# Mutating a minibinder against an ABM domain-containing protein

A glycine lay in a loop near the C terminus of the target, an ABM domain-containing protein. With no side chain, it left its backbone open to hydrogen bonding with a 94-residue minibinder.

Target sequence: MSGVIDALFSYRIKPGMEDRYQAYLDKVLPVTEAQESYVLGYEIFRGDDGTYFQHERYENEEAIWKHMELTAIGQEDFAASTDMLSVSMLGELSQKFRDTYGIGVSYTPFRQVTR

Starting binder: MTLEEKAEEIVKAVKELFPDRNMSEETAKKALKVFKGSPELLKELLKELAESNNLAGFMYFNAAVALADEKRIKRAKKFVKEFTKNEEIKKVLS

Computed backbone of the complex, before any changes:
């Protein structure tokens, strides 16, 4: 069983790697918008301190597997261009997913108020 | 050292260098194969990633190795060769 997964992370762009970061955006955002209806949100916020905060929302874990495979070439550019400050995964994740992406801590629902 | 002993060293190094991350023993064995059995060079890469706060690079490399996908491993090797300042790492991945 898998429900909605939220990936939340913050980072800085490495000095001099701005074009490489733009390549990540160019390779991923159009693909996600056009082809990935199971990605419920893909939002990047610019901080006034030069950091970025990124929120990705996936219909379920399978959506993440599909996204990471389809956009793998862009993930290389992200890895090359950023210094990641934090990463949090919210939602139930399989052990296989956690092993694959090296996730040591994840969070599952505890208390909620929804509309 | 045996492959198992080398893999245990790598798992321990990941826990020490990346508090919120993990590398399974199975993935560590696969990573050692990519590094031609050198736990020393693999540890040097891990240290470089940690010192530069490159969590995305760690996750990218770990996923490529864990999935054992030929295209992903080729891309991960390219990433590492561009990232590392260690010439011996570049040689082992050639």
């Amino acid at each position: 069983m898998s429900g909605v997964i939220d990936a939340l992370f913050s980072y800085r762009i490495k000095p001099g790697m701005e074009d490489r970061y733009q390549a990540y955006l160019d390779k991923v955002l159009p693909v996600t918008e056009a082809q990935e209806s199971y990605v419920l949100g893909y939002e990047i916020f610019r901080g006034d301190d030069g950091t970025y905060f990124q929120h990705e929302r996936y219909e379920n874990e399978e959506a993440i597997w599909k996204h990471m495979e389809l956009t793998a070439i862009g993930q290389e550019d992200f890895a090359a261009s950023t210094d990641m400050l934090s990463v949090s995964m919210l939602g139930e994740l399989s052990q296989k997913f956690r092993d694959t992406y090296g996730i040591g801590v994840s969070y599952t629902p505890f208390r909620q108020v929804t509309r | 050292m045996t492959l198992e002993e080398k893999a245990e060293e790598i798992v321990k190094a990941v826990k020490e260098l990346f508090p919120d991350r993990n590398m399974s023993e199975e993935t560590a064995k696969k990573a050692l194969k990519v590094f031609k059995g050198s736990p020393e060079l693999l540890k040097e890469l891990l240290k470089e990633l940690a010192e530069s706060n490159n969590l995305a690079g760690f996750m990218y490399f770990n996923a490529a190795v864990a999935l054992a996908d030929e295209k992903r491993i080729k891309r991960a090797k390219k990433f590492v060769k561009e990232f590392t300042k260690n010439e011996e790492i570049k040689k082992v991945l050639s």

All structures here were predicted, and every binding outcome was computed from them rather than measured.

Initially, binder loop residues D20 and N22 paired with the backbone of target G104 and G102. The binder's fourth and fifth helices covered target residues including A79, M84 and T100. Each design was compared with the baseline, meaning the best design up to that point.

## N22Y

When N22Y was introduced into the starting binder, predicted binding improved. The loop asparagine had offered only a backbone hydrogen bond to target G102. Tyrosine kept it, lay against target D99 and G102, and hydrogen-bonded to Q95 and D99, probably benefiting from a broad ring with a polar tip. N22Y entered the baseline.

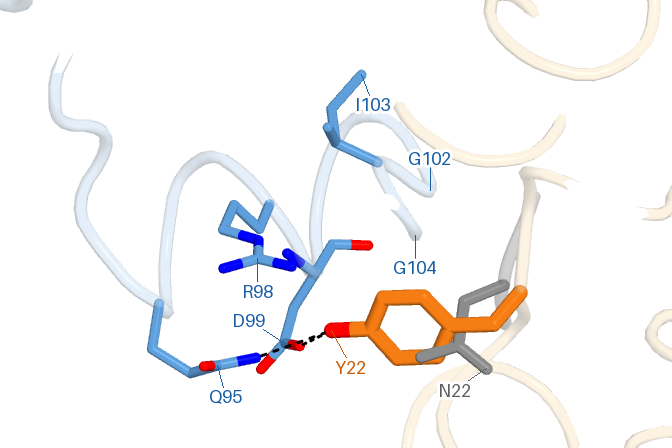
N22Y, with the old side chain gray, the new one orange, and target residues including Q95, D99 and G102 blue. Only one of the repeated predictions is pictured each time, with dashes for its possible hydrogen bonds; only those that persist from model to model count as bonds in the text.

## A66I

With A66I, affinity was expected to fall sharply, and the mutation was dropped. This helix 4 alanine had only grazed target D99 and T100. The mutant could not be placed reliably on the target, so crowding by the branched isoleucine remained a guess.

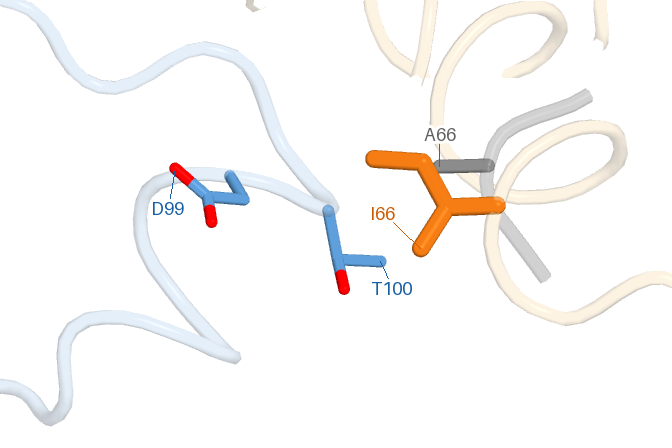
A66I beside target D99 and T100.

## R21S

The R21S variant showed greatly improved binding in the prediction and became the baseline. Arginine had skimmed target V87 and G102 through G104, whereas serine hydrogen-bonded to the G102 backbone. A short, neutral side chain may have fitted this loop more easily. Elsewhere, binder S52 and N53 gained contacts with target K14 and D83, although binder D20 and N62 lost hydrogen bonds.

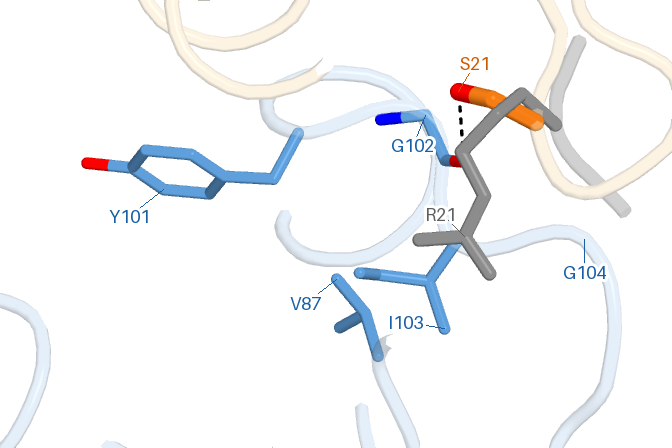
R21S near target V87, G102 and G104.

## D20H and Y60R

Together, D20H and Y60R made the binder far less potent in the model, and neither was kept. Loop histidine 20 gained a backbone bond to target G104. On helix 4, tyrosine 60 had rested against target Q75, E76 and A79, while arginine engaged only E76, adding a salt bridge. Lost packing may have mattered, but neither mutation was tested alone.

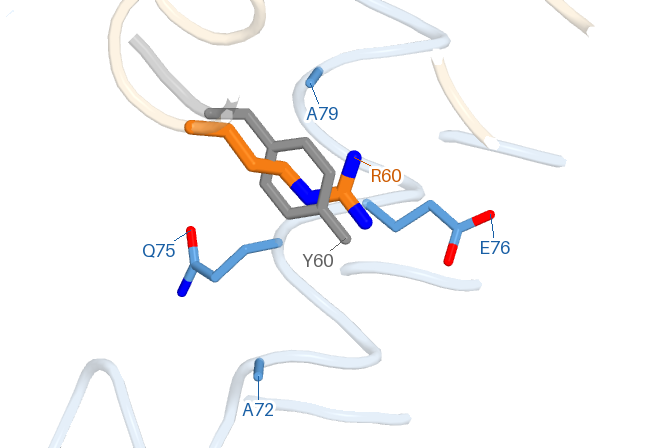
Y60R facing target Q75, E76 and A79.

## S21E

When S21E was introduced, predicted binding declined steeply, so serine stayed. Glutamate gave up the hydrogen bond to target G102 and hardly met the loop. Like the earlier arginine, it may have brought charge to a surface with no partner for it.

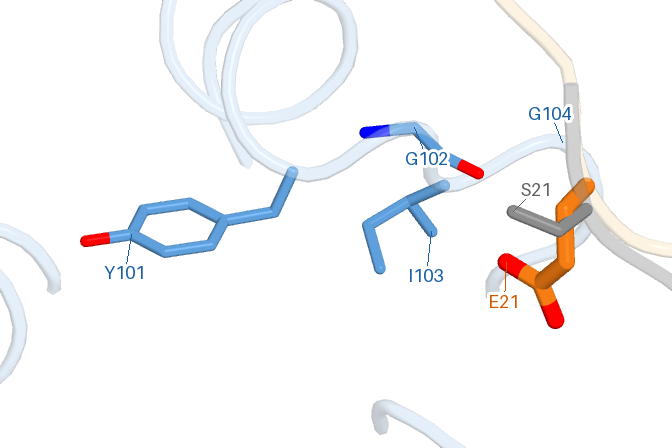
S21E beside target G102, I103 and G104.

## Y60L and R72K

With Y60L and R72K, affinity was expected to increase, and both joined the baseline. Leucine 60 retained packing against target E76 but let go of Q75 and A79. On helix 5, lysine 72 formed a salt bridge with target E69, which arginine had scarcely reached. That pairing plausibly helped, though the two contributions could not be separated.

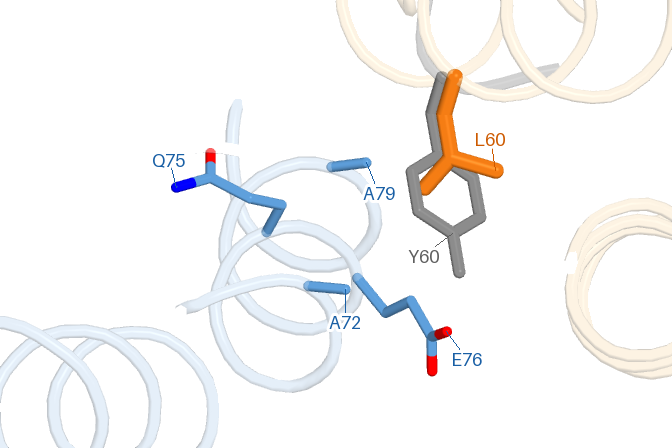
Y60L near target Q75, E76 and A79.

## A56Q

The A56Q variant showed reduced predicted binding and was set aside. Glutamine preserved this helix 4 position's packing against target F78 and A79 and added a hydrogen bond to Q75. Binder L60, however, shifted from target E76 to Q75, suggesting that the extra bulk disturbed the helix's fit.

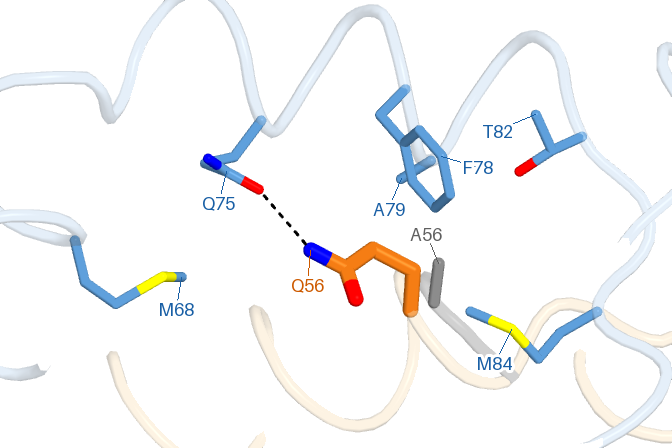
A56Q among target Q75, F78 and A79.

## N62Y

N62Y rendered the binder much less potent in the model, so asparagine remained. From helix 4, it had hydrogen-bonded to the backbone of target D99 and T100. Tyrosine kept the D99 bond and packed against D99, Y101 and G102, but both it and binder A63 lost their bonds to T100. The ring probably obstructed close backbone contact.

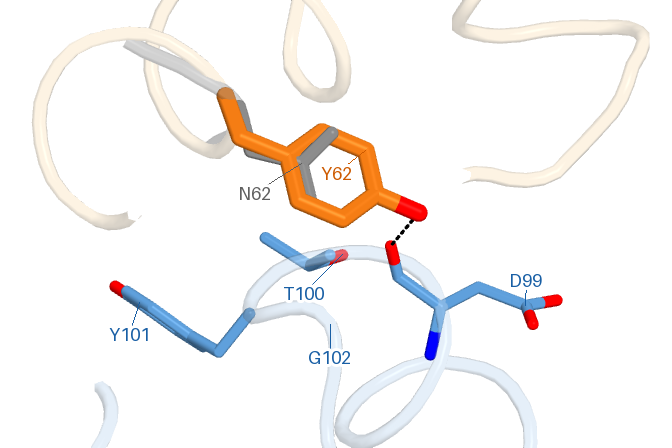
N62Y beside target D99 through G102.

## Y22S and L55M

When Y22S and L55M were introduced, predicted binding declined, and the baseline stood. Methionine 55 on helix 4 covered target M84 and V87, as leucine had. Serine 22 kept only the backbone bond to target G102, surrendering tyrosine's packing and its bonds to Q95 and D99. That loss seemed the likelier cause.

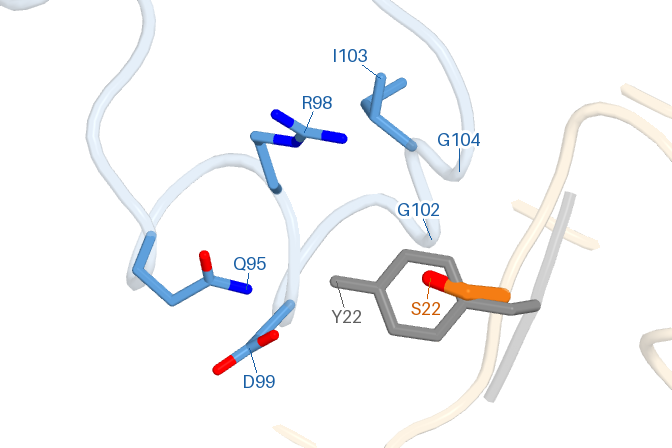
Y22S near target Q95, D99 and G102.

## S21F

With S21F, affinity was expected to stay about level, and serine was retained. Phenylalanine exchanged the hydrogen bond to target G102 for packing against V87 and G102. Since a large ring was tolerated, charge seemed a better explanation than size for the results with arginine and glutamate.

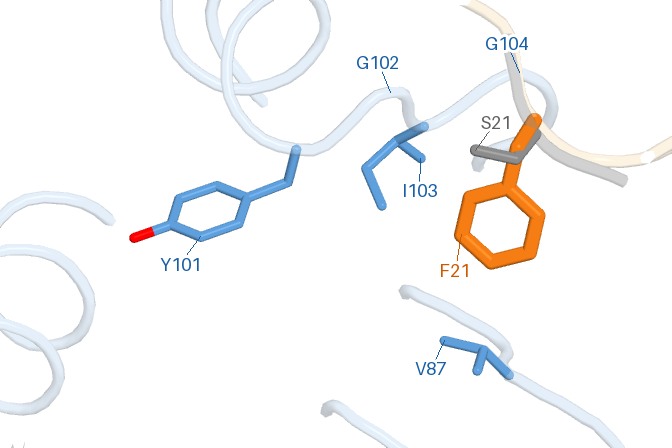
S21F beside target V87 and G102.

## R75P

The R75P variant showed weaker computed binding and was discarded. Arginine had only brushed target A72 and E76, and proline brushed E76. Proline lacks a backbone amide hydrogen and may have distorted helix 5, which could explain why binder Y22 and N53 lost backbone bonds to target G102 and M84.

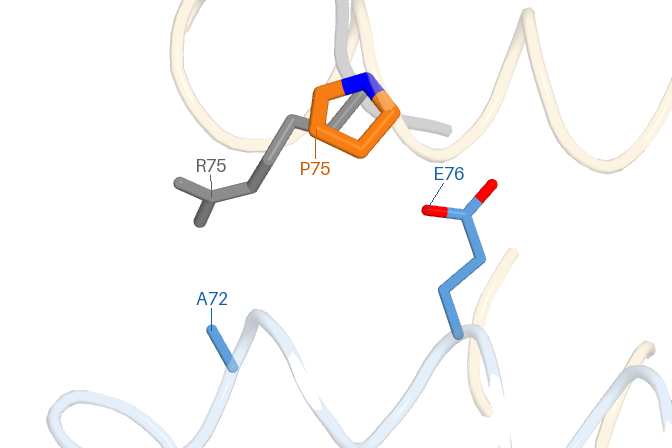
R75P near target A72 and E76.

## D20Y and N62S

D20Y with N62S left the binder less potent in the prediction, and neither was adopted. Position 20 kept its backbone bond to target G104. The shorter serine 62 reached the backbone of target T100 but no longer D99, and binder S21 and Y22 also lost hydrogen bonds. Either mutation could have been responsible.

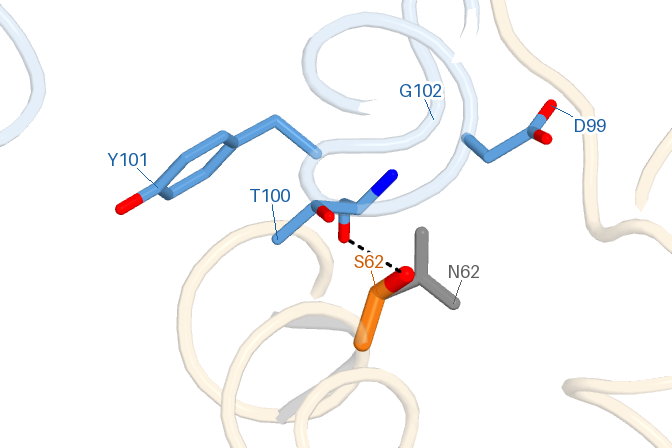
N62S beside target D99 and T100.

## Y22D

When Y22D was introduced, modelled binding declined, so tyrosine stayed. Aspartate held only the backbone bond to target G102. Its charge may have been unwelcome near target D99, but asparagine and serine had made the same limited contact, pointing to the missing ring and its hydroxyl.

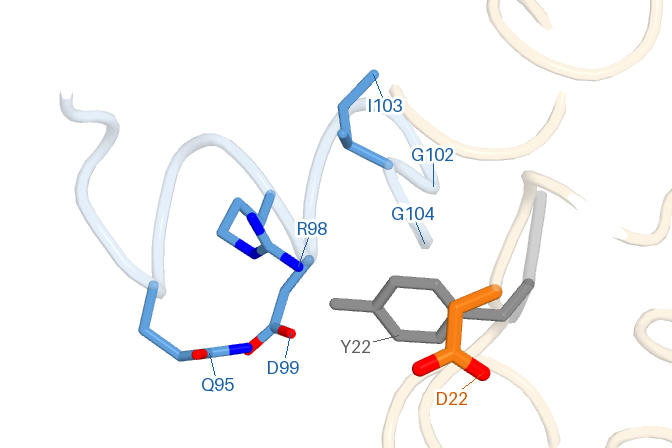
Y22D near target Q95, D99 and G102.

## A66T

With A66T, affinity was expected to change little, and alanine was kept. Threonine turned a glancing contact with target T100 into packing, without evident benefit. It branches like isoleucine, so branching alone seemed unlikely to explain the A66I result.

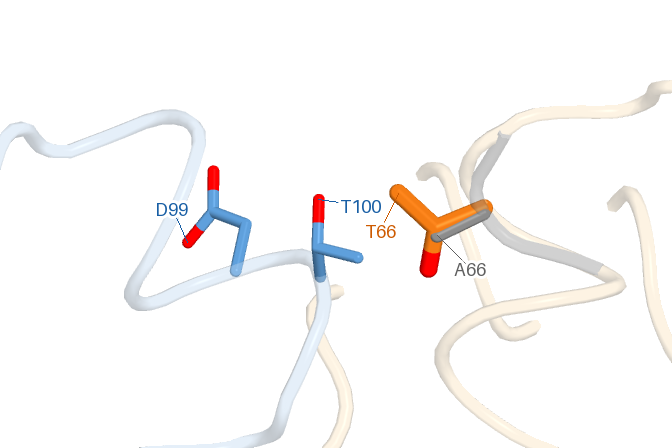
A66T beside target D99 and T100.

## A56V and A63H

The variant carrying A56V and A63H showed reduced predicted binding and was not retained. Both helix 4 positions kept their contacts, while valine added packing against target M84 and histidine a hydrogen bond to Y101. Binder S21 and Y22 lost hydrogen bonds, however, suggesting that one or both larger residues displaced the loop from its target partners.

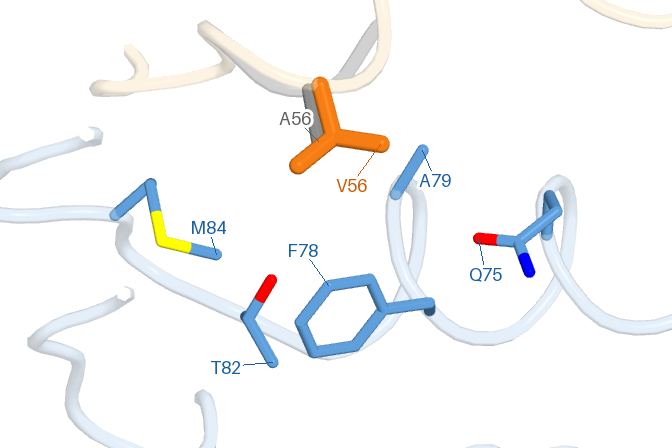
A56V among target F78, A79 and M84.

## N62L and E82Q

N62L with E82Q left the binder about equally potent in the model, and the baseline was unchanged. Leucine 62 replaced bonds to the target backbone with packing against T100 and Y101. Glutamine 82 on helix 5 gave up the salt bridge to target R20. New packing may have offset the lost polar contacts.

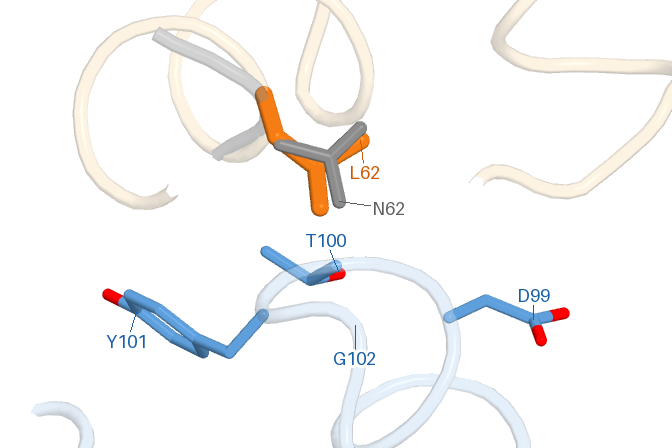
N62L near target D99, T100 and Y101.

## A66S

When A66S was introduced, predicted binding held roughly steady, and alanine remained. Both small side chains made only slight contact with target D99 and T100, so the added hydroxyl apparently contributed little.

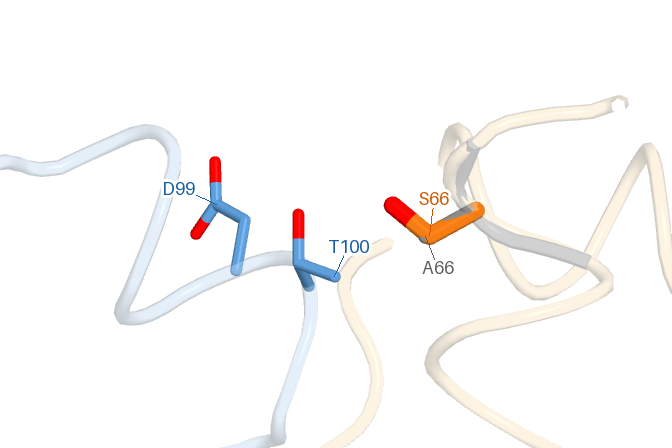
A66S beside target D99 and T100.

## R21S, N22Y, Y60L and R72K together

The best design carried these four mutations. Its interface was modelled with confidence, and its predicted binding was far better than the starting binder's.

Final binder: MTLEEKAEEIVKAVKELFPDSYMSEETAKKALKVFKGSPELLKELLKELAESNNLAGFMLFNAAVALADEKKIKRAKKFVKEFTKNEEIKKVLS

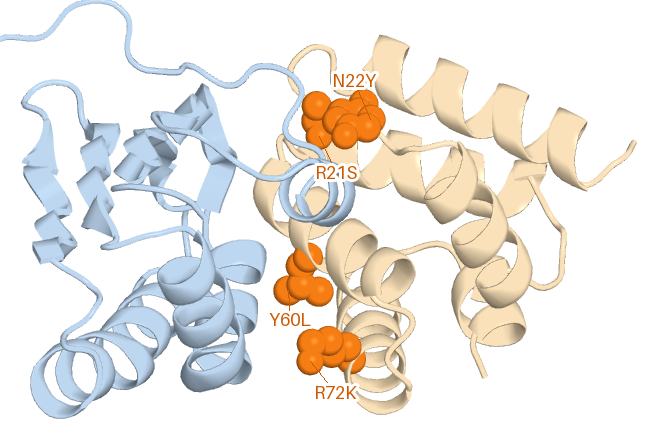
The final complex, with the target pale blue, the binder pale orange and the mutated side chains as orange spheres.

## What the predictions favored

The predictions favored a binder loop held against target G102 through G104. Position 22 did best with tyrosine, which combined packing with hydrogen bonds to target Q95 and D99. Position 21 preferred an uncharged residue, either serine or phenylalanine.

On binder helix 4, L55 covered target M84 and V87, while alanines 56 and 63 sat against target F78 and A79, and T100 and Y101, respectively. Binder position 62 suited asparagine, with leucine tolerated alongside E82Q, and position 66 accepted alanine, serine or threonine. Binder L60 and K72 were favored as a pair, facing target E76 and E69.

The predictions argued against charge at binder position 21, loss of tyrosine at 22, proline at 75, and the bulk of glutamine at 56, tyrosine at 62 or isoleucine at 66.